Biochemist: The target is a DUF2171 domain-containing protein from Burkholderiaceae.

Target sequence: MNCKPGDLAITTTRGRSIDVATPGILGRVVEVVRAASSHEVFVSTAGARFQFTGTSPAWVVKSRDLLPWKSGAGPNAGQVHFFHERPVQDAVLLPLGGVPVHDEQHDEVPA

Starting nanobody: EVQLVESGGGLVQAGGSLRLSCVASGITIKNRVLAWYRQPPGNERDWVATIHRRRLVYADSVKGRFTVSRDNAKNTLYLQMNSLEPEDTATYYCWDYDDNIWGQGTLVTVSS

In silico complex, binder last:
């Protein structure tokens, strides 16, 4: 698992072969809330009910902006709706790291 | 009000270097989640890099060539771009996650 609850992360597949169906979900800064449960239902800002049916490890994430999600099945198949929270595969999340207090010893910048 | 203003774009030959600046006003950038994005002509916006406190994360396409830094005293975010290629041609934007504010963008053109 790349993430843990409370992490800030960026949605990206650059450098990895990961299929992401929803246009516009990449390049988003999100907060990792909790593990996504199989068959969990999420409600869009417009009241549409989407069910998470993925089998790969995934997290419920939230952002300061709305997150798109394209349904693959059901009455909303092919439609993109917008959510305050939605599931995202762990493999698509790259953590920005924790909130350091005073320590920068292991930054990515050259020492 | 929060404003982000990018500058430093221009025309540069392949292999060259350019430094972009993003000056913030209305906020103190020190602890904010800030990012650089770019939009190539006729294409969708691509993520370039994100900074939060001391953590830096880069898109694979720019890693090793681009460097983000922050000057807290000047309230300015920088993007140092080295070894530029024609594929780096784009309008570059800075973005503030906390208030969801974008700058106006600065155009970078890399000629072959």
């Amino acid at each position: 698992m790349n993430c843990k609850p409370g992490d800030l992360a960026i949605t990206t597949t650059r450098g990895r072969s990961i299929d992401v169906a929803t246009p516009g979900i990449l390049g988003r800064v999100v907060e990792v809330v909790r593990a996504a449960s199989s068959h969990e239902v999420f409600v869009s800002t417009a009241g549409a009910r989407f069910q998470f049916t993925g089998t790969s490890p995934a997290w419920v994430v939230k952002s300061r902006d709305l997150l798109p999600w394209k349904s693959g099945a059901g009455p909303n198949a092919g439609q993109v709706h917008f959510f305050h929270e939605r599931p995202v595969q762990d493999a698509v999340l790259l953590p920005l790291g924790g909130v350091p207090v005073h320590d920068e010893q292991h930054d990515e910048v050259p020492a | 009000e929060v404003q982000l203003v990018e500058s430093g774009g221009g025309l540069v030959q392949a292999g060259g270097s350019l430094r972009l600046s993003c000056v913030a006003s209305g906020i103190t950038i020190k602890n904010r989640v800030l990012a650089w994005y770019r939009q190539p002509p006729g294409n969708e916006r691509d993520w370039v890099a994100t900074i939060h406190r001391r953590r830096l994360v880069y898109a694979d396409s720019v890693k090793g060539r681009f460097t983000v830094s922050r000057d807290n005293a000047k309230n300015t975010l920088y993007l140092q771009m080295n070894s530029l290629e024609p594929e780096d041609t784009a309008t570059y934007y800075c973005w503030d996650y906390d208030d969801n504010i974008w700058g106006q963008g600065t155009l970078v053109t890399v000629s072959s």

Structural biologist: Nothing here is measured; all structures and effects on binding are computed predictions.

Biochemist: Numbering sequentially along each chain, what does R55Q+D98N do in the nanobody?

Structural biologist: It is predicted to strengthen binding greatly and becomes the reference. The starting binder cannot be placed reliably on the target. Now Q55, in CDR2, hydrogen-bonds to the backbone of target P95 and G97 and rests against L96, while N98, in CDR3, only grazes target R64. Glutamine's amide suits exposed backbone, but neither change can take the credit alone.

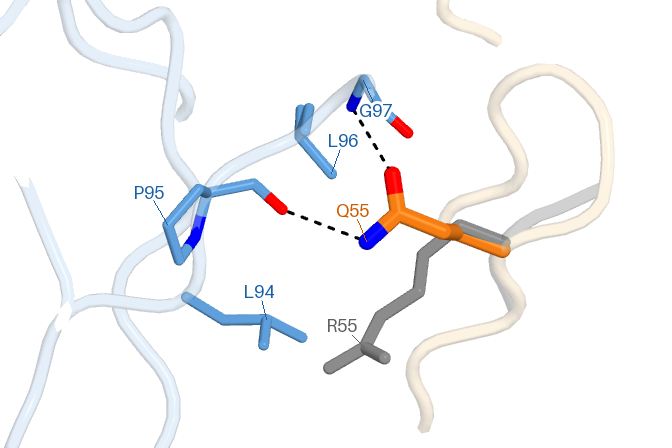
R55Q is shown near target L94, P95, L96 and G97, with the old side chain gray, the new one orange and target residues blue. Here and below, any dashes link polar atoms that lie close in one sampled model; the description keeps to bonds found in a majority of the models.

Biochemist: What about N100L, in CDR3?

Structural biologist: This change is predicted to strengthen binding, so it joins the reference. Asparagine only brushes target R64 and D65, whereas leucine packs against R64. Arginine has a hydrocarbon stem below its charged tip, which probably offers leucine a useful surface.

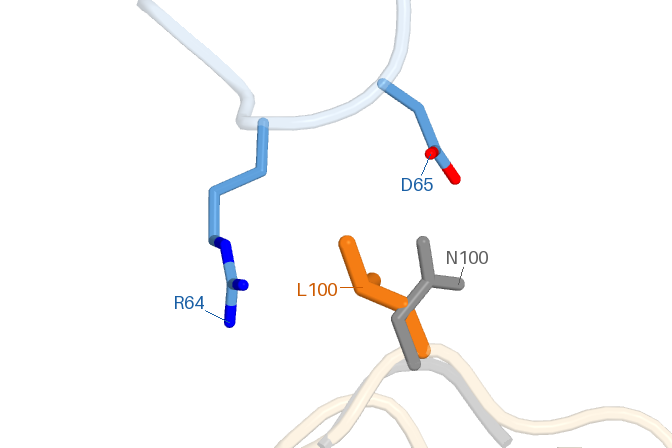
N100L is shown beside target R64 and D65.

Biochemist: How does Q55M compare?

Structural biologist: Predicted binding is about the same, and Q55 stays. Methionine gives up the backbone hydrogen bonds but lies against target L94 as well as L96. Elsewhere, binder V33, W95 and Y97 gain contacts with target V29, D65 and R64, respectively, which may offset the loss.

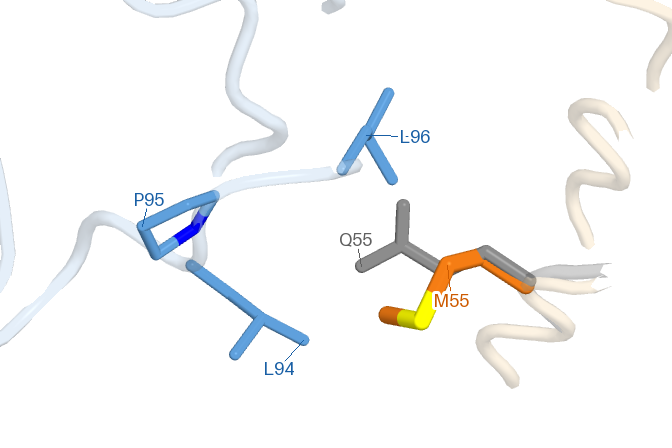
Q55M appears with target L94, P95 and L96.

Biochemist: And V57K+L100E?

Structural biologist: That pair is predicted to weaken binding greatly, leaving no reliable placement. In the reference, CDR2's V57 sits against target I10, T12 and L94. A lysine charge is probably costly on that largely nonpolar patch, though replacing the leucine beside target R64 may also matter.

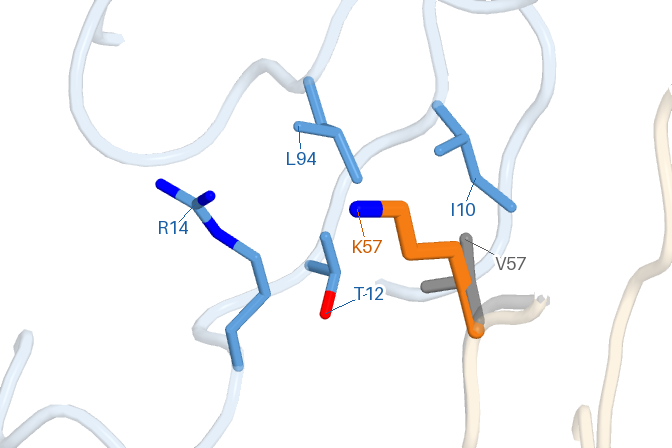
V57K is overlaid on the reference pose near target I10, T12, R14 and L94.

Biochemist: What happens with H52I+Q55I, both in CDR2?

Structural biologist: The variant is predicted to weaken binding. Both isoleucines keep contact with target L96, but I55 cannot make glutamine's side-chain hydrogen bonds. The binder shifts, separating its framework residue W47 from target I10 and its V57 from target L94. A new hydrogen bond from binder Y97 to the target's R64 backbone apparently falls short of compensating.

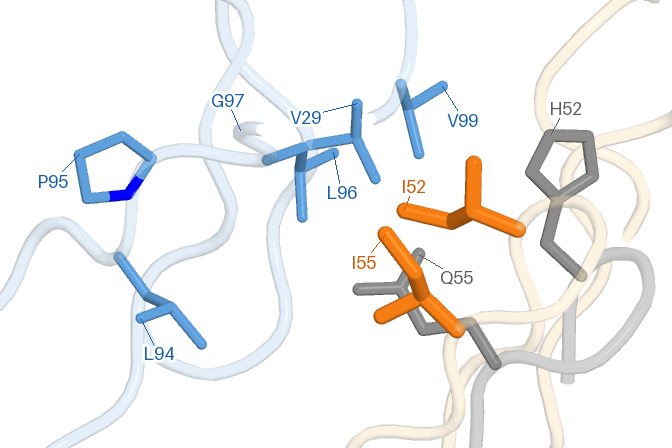
H52I+Q55I is shown with target V29, L94, P95, L96, G97 and V99.

Biochemist: How does T50L+V57W fare?

Structural biologist: It is predicted to weaken binding sharply. CDR2's T50 and V57 normally share target I10, but both replacements meet target L96 instead. Binder W47 loses target L26, and Q55 loses its hold on target P95 and L96. The larger side chains may not fit over I10, pushing the binder into another position.

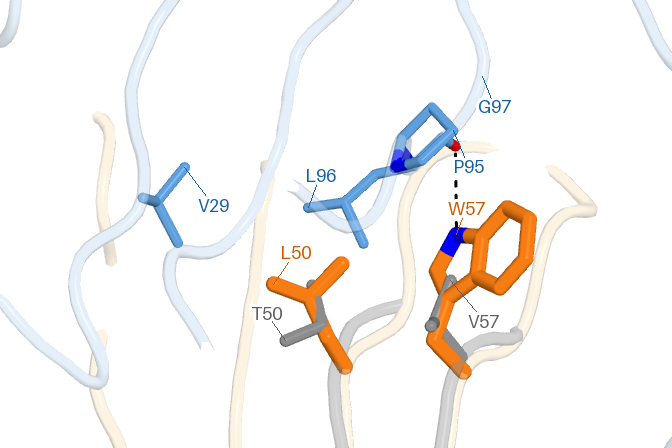
T50L+V57W appears alongside target V29, P95, L96 and G97.

Biochemist: What about R53S+V57D?

Structural biologist: These changes are also predicted to weaken binding greatly. CDR2's R53 has no steady partner, and serine only skims target D107. D57 leaves the I10 patch and hydrogen-bonds to the backbone of target G97 and G98. The displaced binder gains some packing, but its W47 loses target L26 and G27, and its T50 loses target I10. Aspartate plausibly favors polar partners over valine's nonpolar site, although its effect is not isolated.

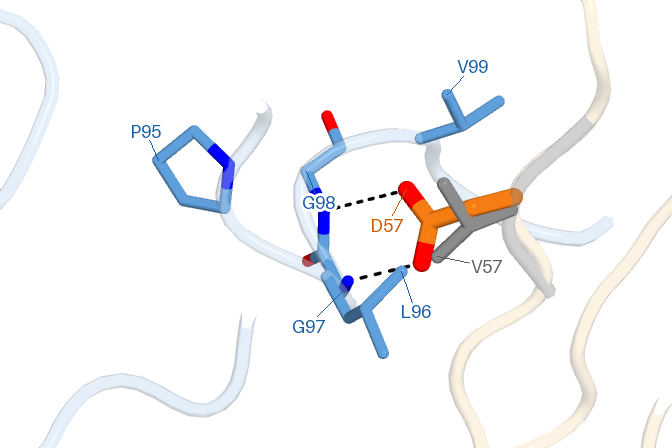
V57D is shown with target P95 through V99.

Biochemist: And Q55P+L100Q?

Structural biologist: Together they are predicted to weaken binding substantially. Q100 still lies against target R64, but P55 meets target L94 in a shifted pose, without glutamine's hydrogen bonds. Proline cannot donate such bonds and also restricts the backbone, so it may reshape CDR2.

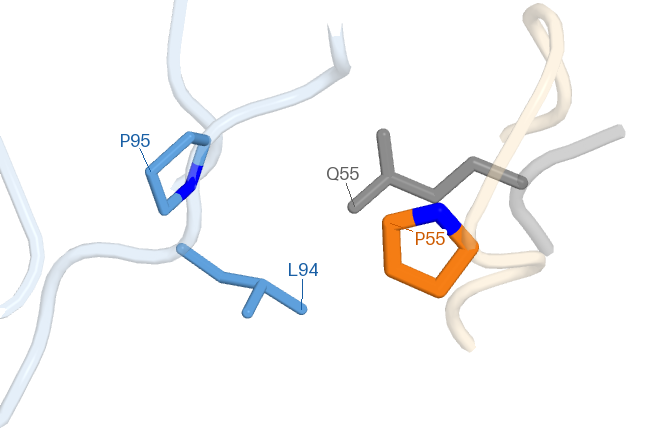
Q55P appears beside target L94 and P95.

Biochemist: What does V33I+Q55R do?

Structural biologist: It leaves predicted binding essentially unchanged, so the reference stands. In CDR1, I33 turns a glancing contact with target V29 into packing. R55 keeps target L96 and the hydrogen bond to P95, though not the one to G97, and binder R53 reaches target D107. The original arginine therefore seems acceptable at 55 in this setting.

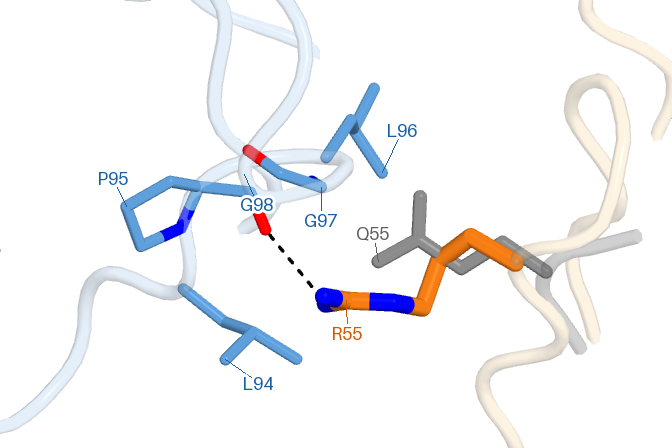
Q55R is shown with target L94 through G98.

Biochemist: What about L100Y alone?

Structural biologist: Binding is predicted to stay about level, and leucine is retained. Tyrosine spans target R64 and D65, but binder V57 loses target L94, and the backbone of binder N98 loses a hydrogen bond it makes to R64 in the reference. The gains and losses may cancel.

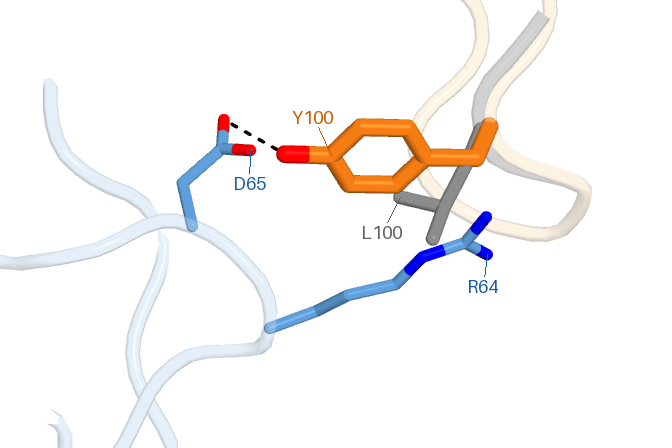
L100Y appears next to target R64 and D65.

Biochemist: And N98D, restoring the starting residue?

Structural biologist: That makes no appreciable difference to predicted binding, and N98 stays. Either residue bonds to target R64 through its own backbone, which probably explains why the side chain matters little here.

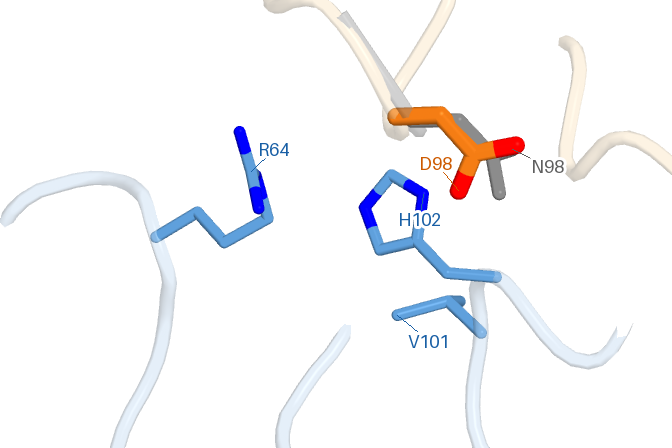
N98D is shown with target R64, V101 and H102.

Biochemist: How does Q55N+Y97L compare?

Structural biologist: It is predicted to weaken binding severely, with no dependable pose. Asparagine keeps the amide but is one carbon shorter, so it might not reach the target backbone. In CDR3, leucine removes the aromatic ring that rests on target V29. Without a pose, both explanations are tentative.

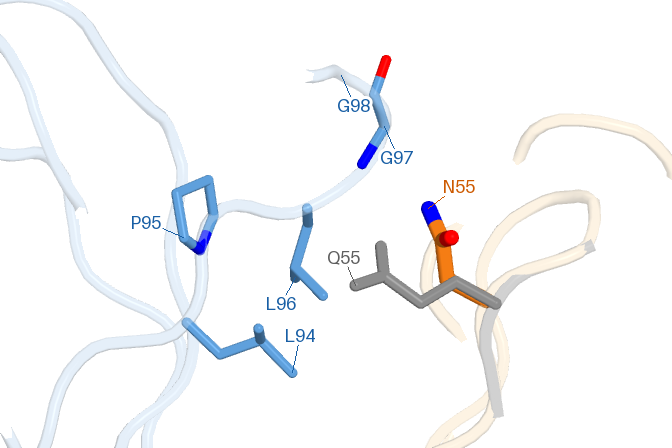
Q55N is overlaid on the reference pose beside target L94 through G98.

Biochemist: What does V57R do by itself?

Structural biologist: This single change is predicted to weaken binding. Arginine leaves target I10 and T12, lying along L94 and L96 and bonding to the P95 backbone. Despite some new packing, the shifted binder loses its W47 contact with target L26, its Q55 bond to P95 and its framework D60 bond to target T13. A long, charged residue at 57 seems to unsettle its neighbors.

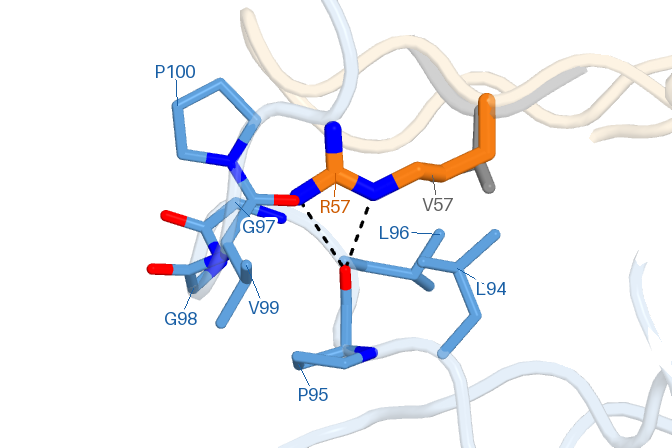
V57R appears with target L94 through P100.

Biochemist: And T50P+V57Y?

Structural biologist: The pair is predicted to weaken binding greatly. P50 keeps target I10 and adds L96, but Y57 moves to target L94, P95 and L96. Binder W47, Q55 and D60 lose the same contacts as with V57R. That suggests tyrosine is too large for valine's site, though proline may contribute.

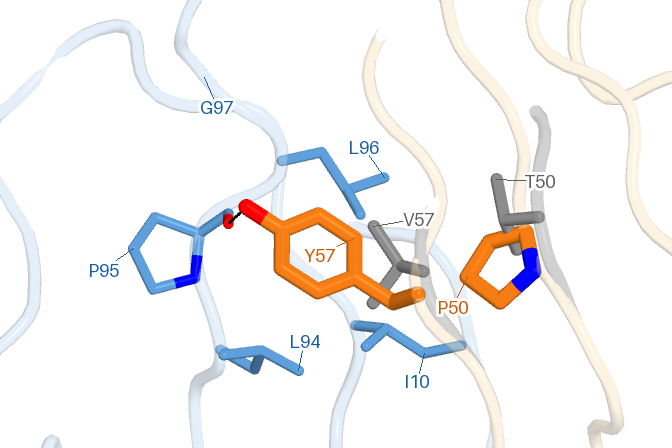
T50P+V57Y is shown with target I10 and L94 through G97.

Biochemist: What happens with T50V+Y97D?

Structural biologist: This variant, too, is predicted to weaken binding greatly. Position 50 trades target I10 for V29 and L96, while D97 stays against target V29. The binder moves, and although its D60 gains a salt bridge with target R14, its W47, Q55 and V57 all lose contacts. Placing a charge against nonpolar V29 could be responsible, as could removing threonine's hydroxyl.

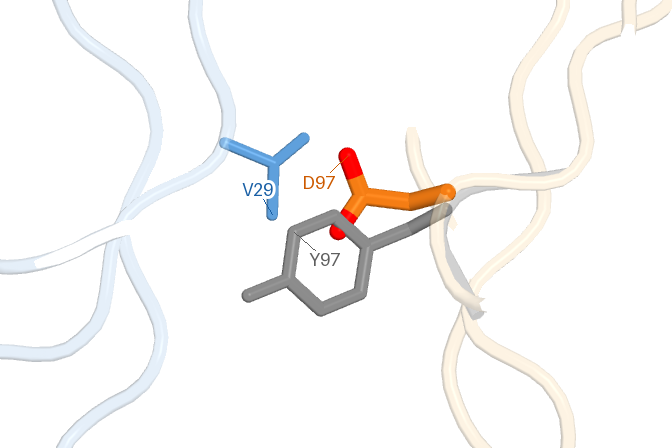
Y97D appears beside target V29.

Biochemist: How about Q55V+L100A?

Structural biologist: Those changes are predicted to weaken binding. V55 touches target L96 without the backbone hydrogen bonds, A100 scarcely reaches target R64, and binder V57 slips off target L94. Both shorter side chains appear to give up interactions without supplying replacements.

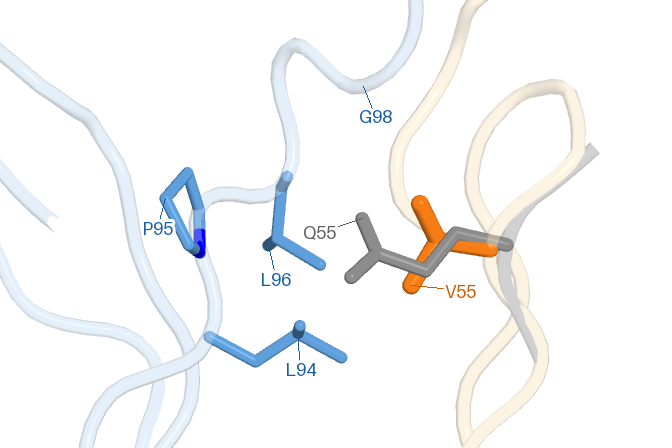
Q55V is shown with target L94, P95, L96 and G98.

Biochemist: What does V57L+L100Y do?

Structural biologist: It is predicted to weaken binding by a wide margin. L57 keeps target I10 and L94 but loses T12, and the pose shifts. As before, Y100 covers target R64 and D65 while binder N98 loses its backbone bond. Since L100Y alone is neutral, suspicion falls on V57L or the combination. Leucine branches farther from the backbone than valine, so shape may matter as well as hydrophobicity.

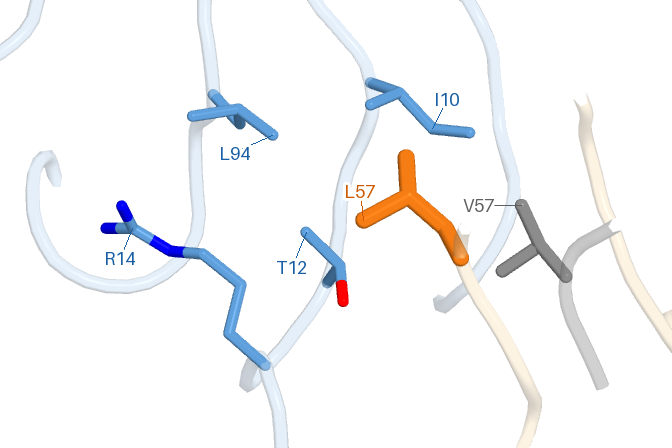
V57L appears with target I10, T12, R14 and L94.

Biochemist: And V57I+L100R?

Structural biologist: This variant is predicted to strengthen binding and becomes the reference. Isoleucine, branched at the beta carbon like valine, holds target I10 and T12, though not L94. R100 lies against target R64 and D65 and forms a salt bridge with D65. That attraction may outweigh the nearby positive charge of R64 and the loss of binder N98's backbone bond, but neither change is assessed alone.

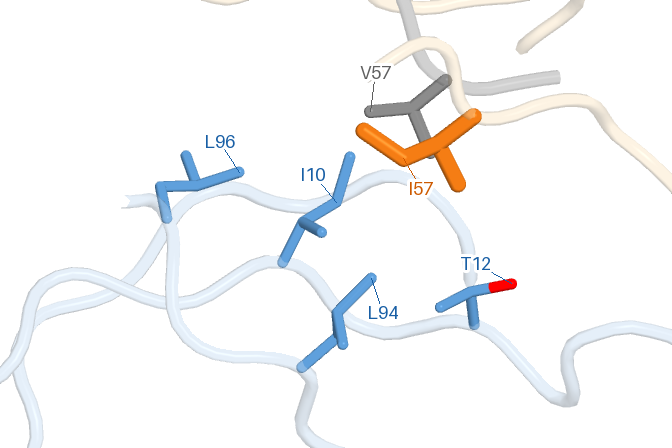
V57I is shown with target I10, T12, L94 and L96.

Biochemist: Which design comes out best overall?

Structural biologist: That one, carrying R55Q+V57I+D98N+N100R relative to the start. It is predicted to bind far more strongly than the starting nanobody, with a confidently modelled interface.

Final sequence: EVQLVESGGGLVQAGGSLRLSCVASGITIKNRVLAWYRQPPGNERDWVATIHRRQLIYADSVKGRFTVSRDNAKNTLYLQMNSLEPEDTATYYCWDYNDRIWGQGTLVTVSS

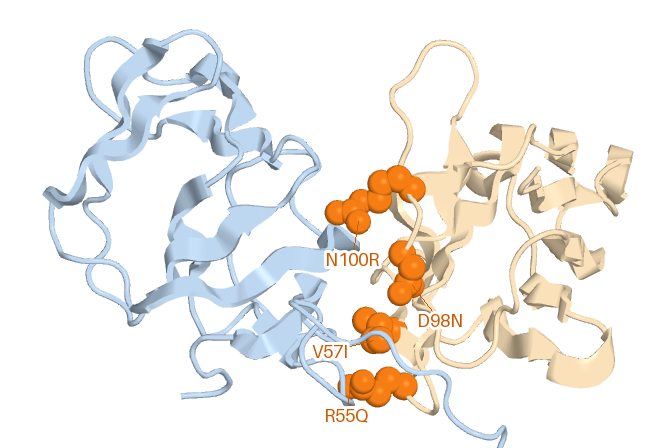
The final complex is shown with the target pale blue, the binder pale orange and the side chains that differ from the start as orange spheres.

Biochemist: So what does this target want from a binder?

Structural biologist: The predictions favor close packing on its nonpolar surface, with polar contacts around it. Binder W47, T50 and I57 gather on target I10, with W47 also covering target L26 and G27. Binder V33, H52 and Q55 meet target L96, and the aromatic Y97 covers target L8 and V29. Hydrogen bonds link binder H52 and Q55 to the target backbone around G97, and binder D60 to target T13 and G15.

At binder position 57, they favor a compact, beta-branched hydrophobic residue, valine or isoleucine. Position 55 suits a long, flexible side chain: glutamine, with methionine or, alongside V33I, arginine about as good. Position 100 benefits from enough length to lie against target R64, and arginine also pairs with target D65. Position 98 accepts asparagine or aspartate.

The predictions argue against charged or bulky residues at 57, and probably leucine too. Short side chains or proline at 55, and replacements for T50 or Y97, also look risky, although that evidence comes from paired changes. Above all, they disfavor gaining a new contact at the cost of pulling W47 and CDR2 away from their partners.